# A minibinder against a putative gamma-glutamylcyclotransferase

A tryptophan on one of the target's strands is the landmark of this site, which also takes in tyrosines, charged loops and the phenylalanines of the C-terminal tail. The target is a putative gamma-glutamylcyclotransferase from Helotiales fungi, and the binder is a helical miniprotein of 73 residues.

Target sequence: MSSQSTTQKPDLTEAIAPPTRLSPPNVPFTPCHMFFYGSLMDTTQLKYITALPSTSTPDLLPATITGFRMKMWSIYPTLIASNHNESVSAVKGMLWKCETETQFESLVRYETDAYTWCFCTARLDDGTVLEGVRTFCWAGEPGSRELEEGTFDLEGWRTNSTFLKIDFDF

Starting binder: MSKGQKVAILLVIAALLKYEGENELAERIEDVIEESYDKDSPRYRYIKKIKGLDFSKMSAEEVKEIFHRYILR

The predicted pose of the binder on its target:
């Protein structure tokens, strides 16, 4: 006989259901804003990945998105869908206008198959709302035990990335 | 250090051991890490990608790409 005696209301059972796995829509690329919340907020990295001129200053705009929860995968942040009952689930980041499919494909390659992308809605500091924004997110199961609680520290990433980028001169 | 940093460091050590000819020790490190991940994990797939690589047959650019994509994660 089970020793567990629990009574769950339907709303509580629904509230503890795992989040839905995010997936990209099947749509062609068109120029769009990207929402970055991790290493791509580093403009040196962004320029390197997207082949922007080294002397350029990418135009990054502070923004927030809702409907997502940030988790840590290894040394990188990632996103899963927030639970239906989470009323305040804002992720802070930066918007960048992605002009070409080649730039977008380079970002996808950089993120690897650990990430996929989805549409999101971003809010700027002045209250402007941008639709059709793309953000990278966790490609796997939202309940994966690889995902841990934590916060992303961009300066810490910069320091650790420099240290771990060993130049193997064989 | 975070768990991810520790794993990345261990995989760098395994790569160096392979380069020095210590393949058995390198493979033990890779196997232990691999066994701690589910098969649908990116880390599991990345370790599968680096197992069996012969770095002596690769250019410096190819090695940097392997490190960036599969090890320093």
């Amino acid at each position: 006989m089970s020793s567990q005696s629990t009574t769950q209301k339907p709303d509580l059972t629904e509230a503890i259901a795992p989040p839905t796995r995010l997936s990209p829509p099947n749509v062609p690329f068109t120029p769009c804003h990207m929402f970055f919340y991790g290493s791509l907020m580093d403009t040196t990295q962004l320029k390197y990945i997207t082949a922007l001129p080294s002397t350029s200053t990418p135009d990054l705009l502070p923004a927030t998105i809702t409907g997502f929860r940030m988790k840590m995968w290894s040394i990188y942040p990632t996103l899963i869908a927030s639970n239906h009952n989470e009323s305040v689930s804002a992720v802070k980041g930066m918007l960048w206008k992605c002009e070409t499919e080649t730039q977008f494909e380079s970002l996808v390659r950089y993120e690897t198959d650990a990430y996929t992308w989805c549409f999101c809605t971003a809010r700027l500091d002045d209250g402007t709302v941008l639709e059709g924004v793309r953000t990278f997110c966790w490609a796997g199961e939202p309940g994966s035990r690889e995902l841990e609680e934590g916060t992303f520290d961009l300066e810490g990433w910069r320091t650790n990335s420099t240290f771990l980028k060993i130049d193997f001169d064989f | 250090m975070s768990k991810g940093q520790k794993v990345a460091i261990l995989l760098v050590i395994a790569a160096l051991l392979k380069y020095e000819g210590e393949n058995e020790l390198a493979e033990r490190i890779e196997d232990v890490i691999e066994e701690s991940y589910d098969k649908d994990s990116p880390r599991y797939r990345y370790i599968k990608k680096i197992k069996g690589l012969d770095f002596s047959k690769m250019s410096a650019e190819e090695v940097k790409e392997i490190f960036h994509r599969y090890i320093l994660r």

Every structure and outcome here is computed, with no binding measurement behind it. Each variant makes one replacement in the parent, meaning the best design so far. Both chains have a residue 73: the tryptophan W73 is the target's, and R73 ends the binder.

## Around the target's F168 and W73

What does L16->Y do in the binder's first helix? The variant scores level with the parent, which stays in place. Leucine rests against F168 in the target's tail, and tyrosine does the same. The aromatic ring is accommodated but finds no new partner.

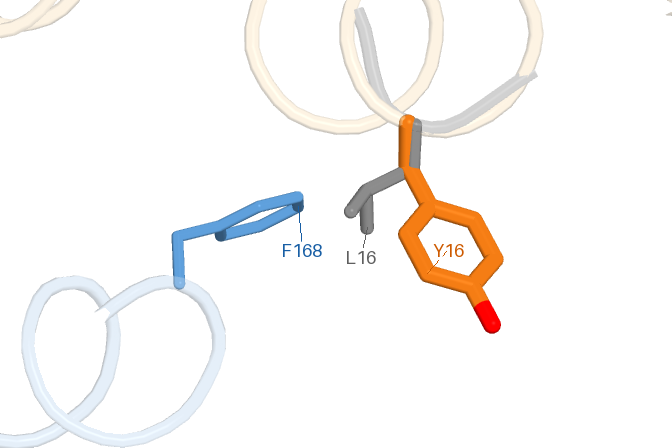
L16->Y beside target F168, with the old binder laid onto the new pose; in the close-ups the old side chain is gray, the new one orange and target residues blue. Dashes in these pictures mark polar contacts in a single prediction; the discussion ignores those that don't recur across predictions.

How does the binder take Y46->L in helix 3? It is predicted to bind far worse, and the replacement is dropped. The tyrosine lies against target W73 and hydrogen-bonds to T112, D113 and the backbone of A114. With leucine, the binder cannot be placed reliably on the target. Leucine is hydrophobic too, so the missing ring, reach or hydroxyl is the likely trouble.

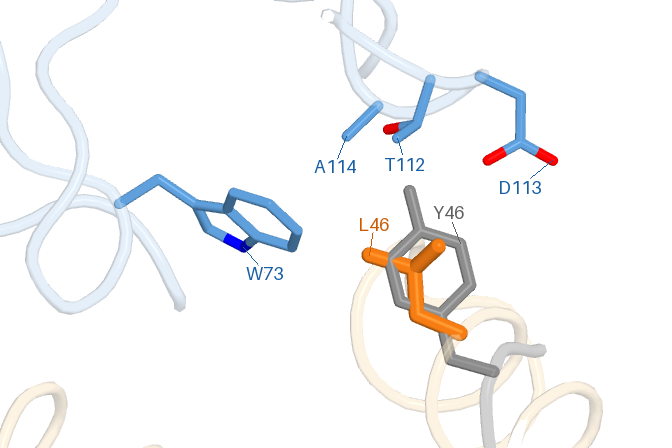
Y46->L with target W73, T112, D113 and A114.

And R43->M, a turn earlier in the same helix? This variant is a better predicted binder and becomes the parent. Arginine's hydrogen bond to target S74 gives way to methionine lying against W73, with its backbone bonding to E146. A flexible, nonpolar chain plausibly suits the tryptophan's broad face.

Other contacts move too, so the gain may not be purely local. Binder S2 bonds to target E148, binder A8 takes over from Q5 against target I75, and binder Y46 trades its bonds to T112 and D113 for one to target Y76.

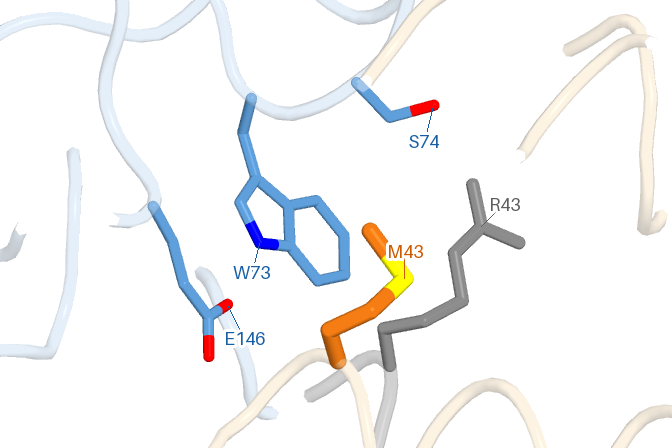
R43->M with target W73, S74 and E146.

## The two ends of the binder

What follows from R73->Q at the binder's C-terminus? The variant scores far below the parent and is set aside. The arginine lies along target Y76 and Y110, whereas glutamine leaves the model with no dependable binding arrangement. A long, positively charged side chain pairs well with aromatic rings, and the shorter, neutral amide probably cannot stand in for it.

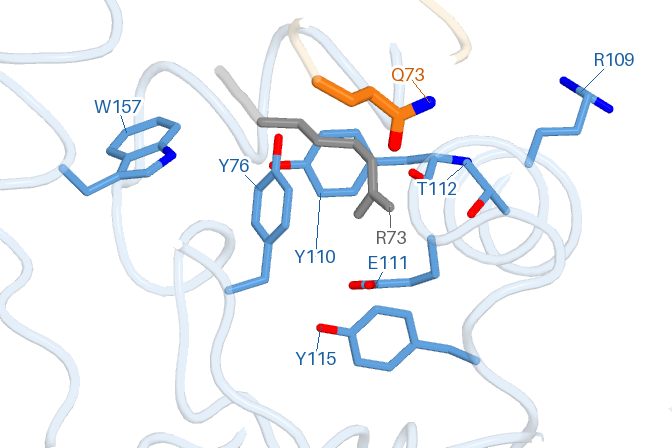
Binder R73->Q with target Y76, Y110, E111 and nearby residues.

Where does H68->N, in helix 4, leave the design? It is predicted to bind better, so N68 joins M43 in the parent. Histidine touches target S161 and K165 and makes a backbone hydrogen bond to Q45, while asparagine only grazes Q45, Y48 and Y110. These lighter contacts do not explain the gain.

One possibility is that the smaller residue lets the binder settle differently. Binder Y46 moves from target Y76 to T112, binder R69 also reaches T112, and M43 loses its backbone bond to E146.

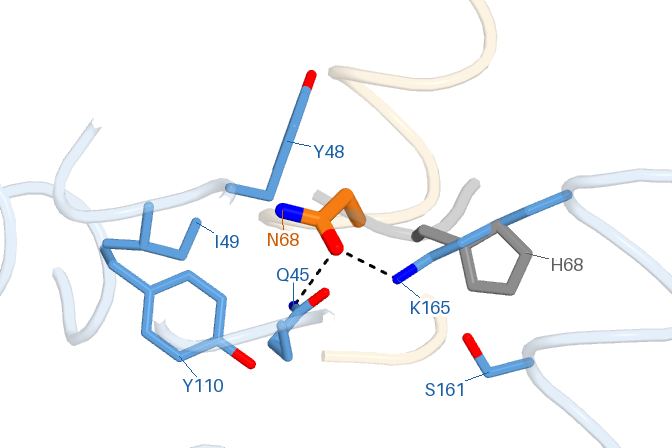
H68->N with target Q45, Y48, I49, Y110, S161 and K165.

What about K3->E, near the N-terminus? This is a far poorer predicted binder, and lysine stays. Either residue only brushes target E148, so direct contact says little. Charge acts at a distance, however, and a glutamate near E148 may bring repulsion where lysine offers attraction. Binder Y46 and R69 also lose hold of target T112, with Y46 returning to Y76.

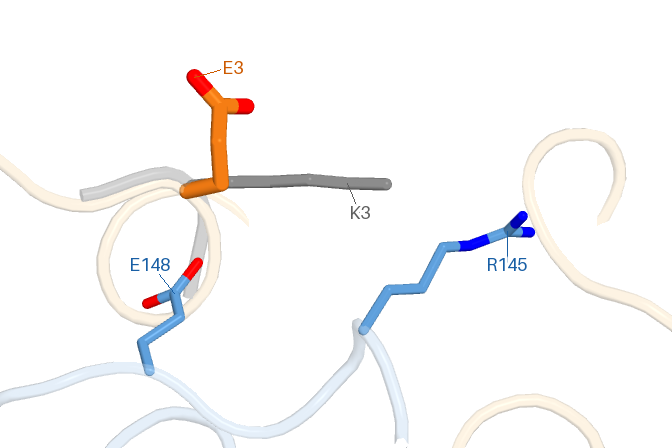
K3->E with target R145 and E148.

## Helix 3 and the target's tail

How does Y46->A compare with the current parent? Predicted binding is far worse, and the tyrosine is kept. Here it touches target W73 and T112 and hydrogen-bonds to the latter; with alanine, no trustworthy complex emerges. Together with the leucine result, this suggests a need for a large aromatic residue, though neither variant separates the ring's role from the hydroxyl's.

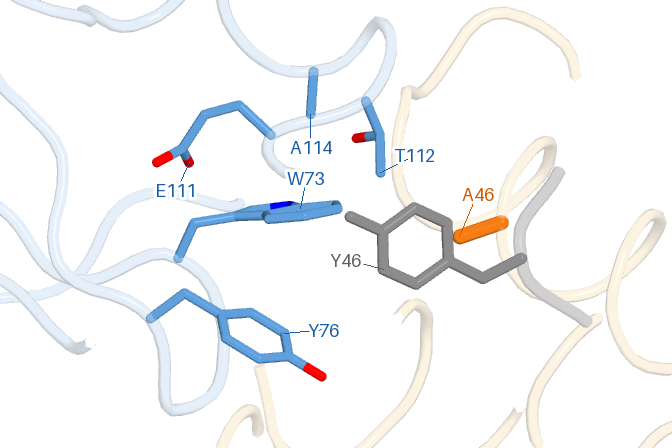
Y46->A with target W73, Y76, E111, T112 and A114.

What happens with Y19->K in helix 1? The variant falls far below the parent in score and goes no further. Tyrosine leans on target F168 and hydrogen-bonds to its backbone, but the lysine variant's position on the target is uncertain. A flexible, charged chain is presumably a poor substitute for a ring against this hydrophobic part of the tail.

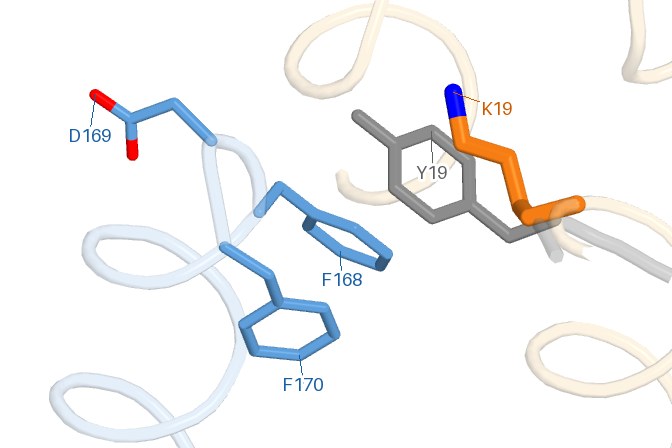
Y19->K with target F168, D169 and F170, the variant laid onto the parent's pose.

What comes of R45->K, which exchanges one positive residue for another in helix 3? The result is a poorer predicted binder, so arginine remains. It lies against target D113 and forms a salt bridge with it, whereas lysine makes no lasting contact. Arginine's longer reach and forked tip may matter as much as its charge. Nearby, binder P42 loses target A114, and binder Y46 shifts from T112 to Y76.

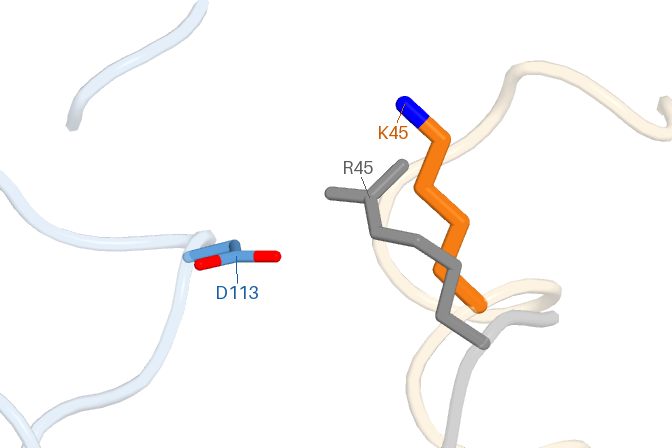
R45->K with target D113.

How does F67->T fare in helix 4? It is predicted to bind worse and is not carried forward. Phenylalanine meets target F168, while threonine has no consistent partner, probably because it is too short and polar to fill that space. The interface also changes elsewhere, with binder R69 leaving target T112 and binder R73 leaving target Y115.

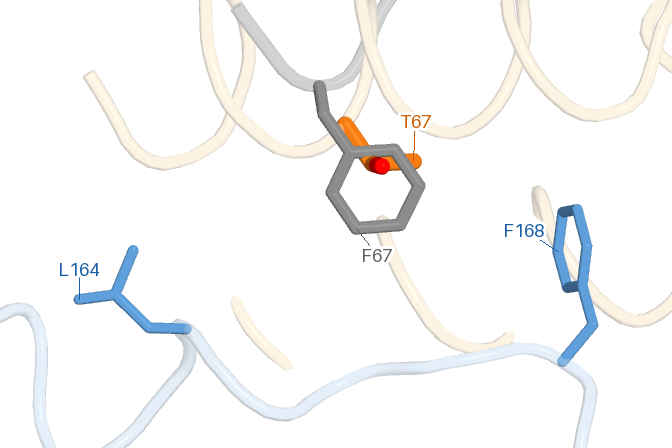
F67->T with target L164 and F168.

Back in helix 1, what is the effect of L16->M? The score is essentially unchanged, and the parent keeps leucine. In this parent it touches target L164 and F168, while methionine touches D167 and F168. Leucine, tyrosine and methionine all reach F168, which suggests that a sizeable hydrophobic group is enough, whatever its exact shape.

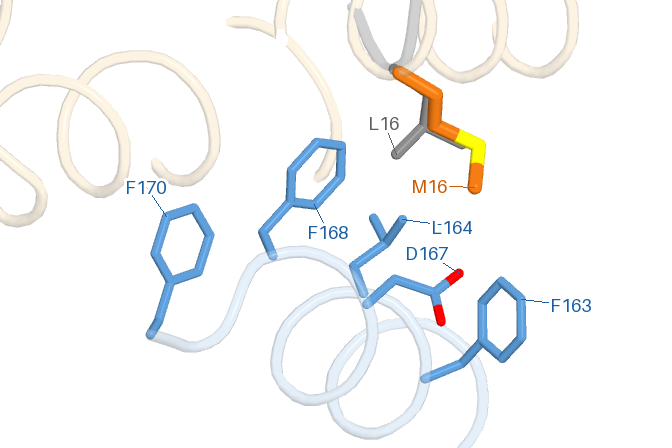
L16->M with target F163, L164, D167, F168 and F170.

What does P42->Y bring at the start of helix 3? The variant scores above the parent and takes its place, carrying M43 and N68 along. Proline touches target W73, A114 and W138. Tyrosine keeps these contacts, extends to D113, A139, G140 and E146, and bonds to E146 through its backbone. The larger ring appears to cover surface that proline leaves open, and unlike proline, tyrosine has a backbone NH to donate.

Binder S41 and M43 engage target E146 as well. At the binder's N-terminus, S2 and G4 lose their hydrogen bonds, and Q5 replaces A8 against target I75.

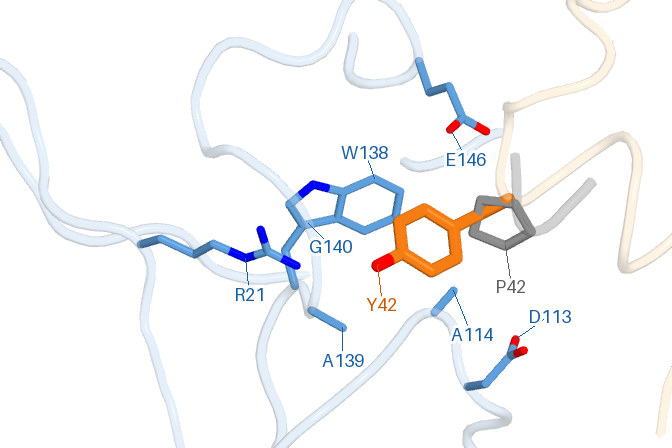
P42->Y with target R21, D113, A114, W138, A139, G140 and E146.

## Helix 4 and the terminal arginine

How does the new parent respond to R69->T in helix 4? Predicted binding becomes far worse, and the replacement is discarded. The arginine now lies across target Y48 and I49, while threonine touches Y110 instead. A short, branched side chain probably cannot span the same surface. Binder K64 also loses target F170, and binder N68 loses a hydrogen bond to Q45.

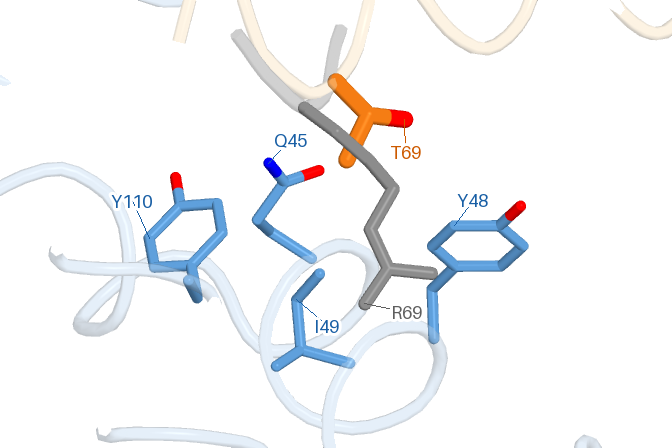
R69->T with target Q45, Y48, I49 and Y110.

And R69->E at the same position? It too scores far below the parent, so R69 stays. Glutamate only skims target Y48, I49 and Y110. Binder V63 and K64 lose target F170, and the N68 bond to Q45 goes again. Since neutral threonine also does badly, the negative charge is unlikely to be the whole explanation; both replacements give up arginine's long contact with Y48 and I49.

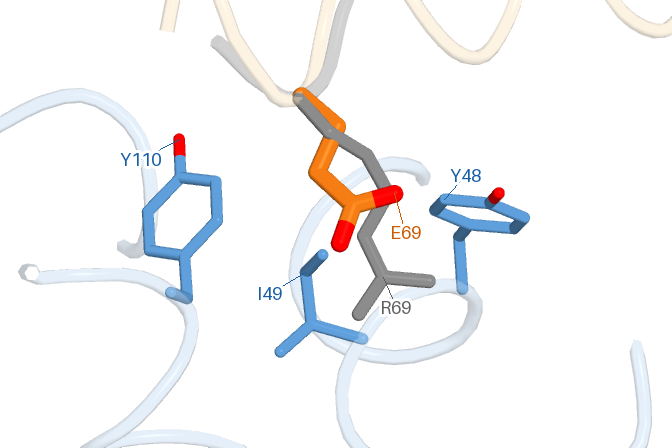
R69->E with target Y48, I49 and Y110.

What does R73->M do at the end of the binder? It gives a far poorer predicted binder and is left behind. In this parent, arginine rests on target Y76 and Y110, forms a salt bridge with E111, and hydrogen-bonds to the E111 backbone; its own backbone bonds to W157. Methionine keeps both tyrosines, but loses E111 and makes backbone bonds to S39 and Y110 instead. Farther away, the salt bridge from binder D38 to target R145 disappears.

Neither polar glutamine nor nonpolar methionine substitutes here, which points to arginine's charged tip as the important feature.

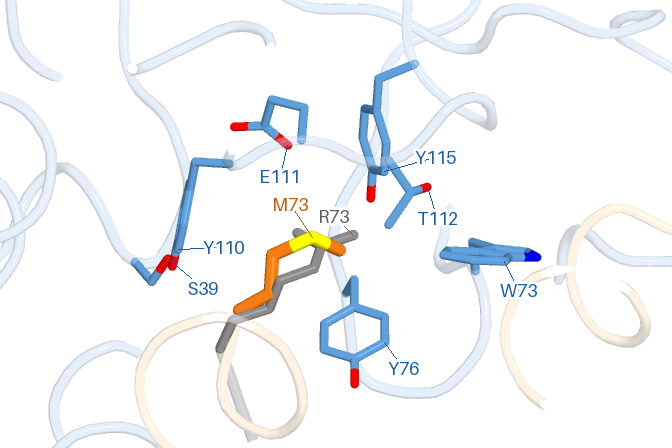
Binder R73->M with target S39, W73, Y76, Y110, E111, T112 and Y115.

What about E65->Q, earlier in helix 4? The variant is predicted to bind about as well as the parent, which is retained. Glutamate both touches and hydrogen-bonds to target Y48, while glutamine keeps only the touch. That bond and the negative charge seem dispensable, and a few neighboring contacts, including binder V63 with target F170, lapse without clear cost.

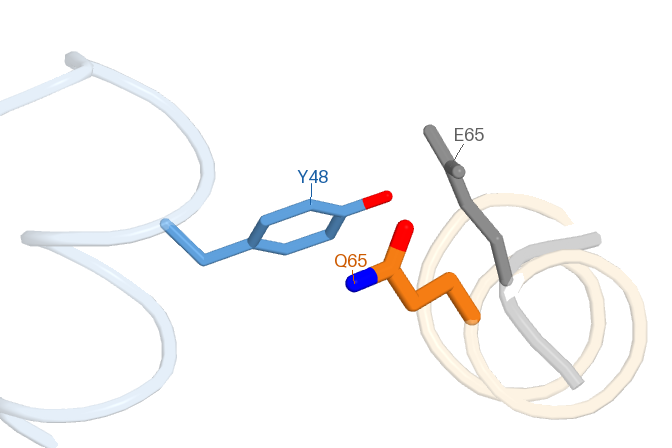
E65->Q with target Y48.

## Beside the target's F170

How does V63->I in helix 4 turn out? It scores on a par with the parent, and valine stays. Valine touches target F170, but isoleucine, despite its extra carbon, has no persistent contact. Binder N68 gains a hydrogen bond to target S161. Either that compensates or the valine contact contributes little.

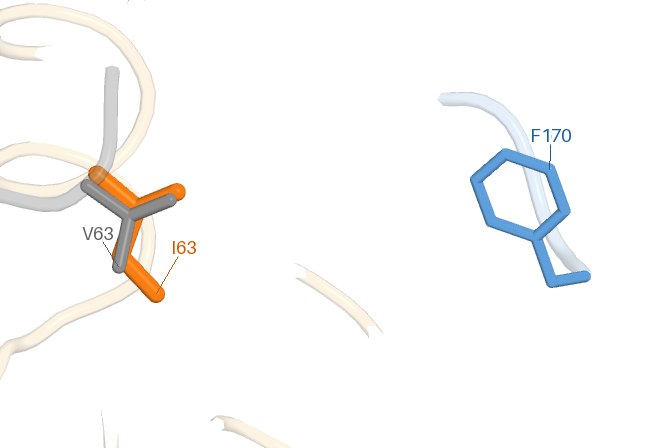
V63->I with target F170.

What results from Y19->I in helix 1? The variant is predicted to bind worse, and the parent stands. Tyrosine now lies against target F170, as does isoleucine, and binder N68 again gains a bond to target S161, so the contacts alone do not account for the drop. With lysine also unfavorable, a reasonable inference is that a flat ring fits the tail's phenylalanines better than an aliphatic chain.

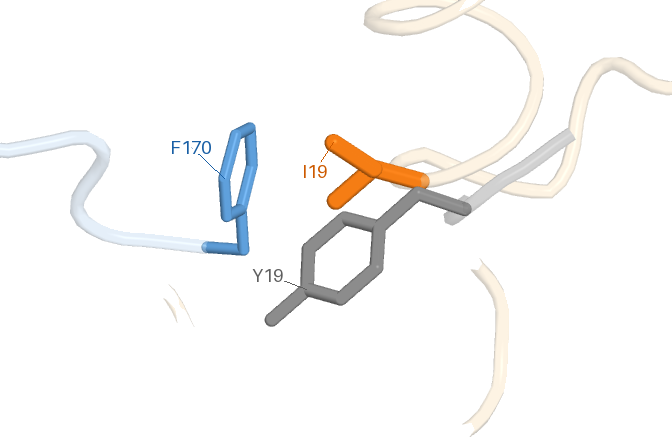
Y19->I with target F170.

## The whole interface

The best design combines P42->Y, R43->M and H68->N. It is predicted to bind far better than the starting design, with a confidently modelled interface.

Final binder: MSKGQKVAILLVIAALLKYEGENELAERIEDVIEESYDKDSYMYRYIKKIKGLDFSKMSAEEVKEIFNRYILR

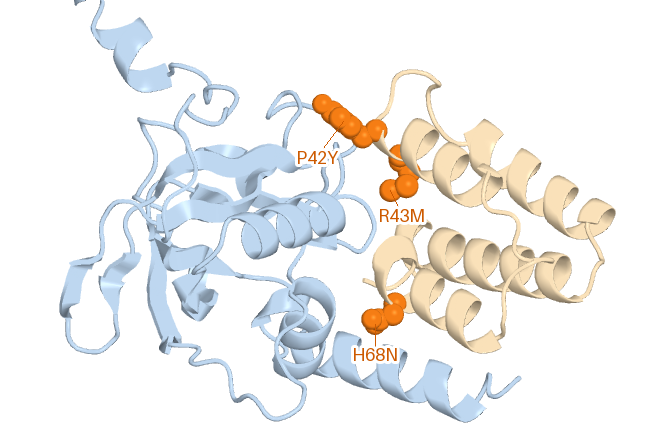
The final complex, with the target pale blue, the binder pale orange and the side chains that differ from the start as orange spheres.

Around target W73, the predictions favor large, uncharged side chains on the binder's helix 3: tyrosine at 42 reaching toward W138, methionine at 43 and tyrosine at 46. Leucine and alanine at 46 are strongly disfavored. Arginine is preferred to lysine at 45, although its salt bridge to target D113 is absent from the final model, where binder K49 makes one.

At the binder's C-terminal end, the predictions favor arginine at 69, across target Y48 and I49, and at 73, against target Y76, Y110 and E111. Every shorter residue tried at either position scores far lower. Asparagine is preferred to histidine at 68.

Against the target's F168 and F170, the predictions favor aromatic rings at binder positions 19 and 67, and disfavor lysine or isoleucine at the former and threonine at the latter. Binder positions 16, 63 and 65 tolerate the replacements tried. Glutamate is best avoided at binder position 3, near target E148, where even a residue with little direct contact has a large predicted effect.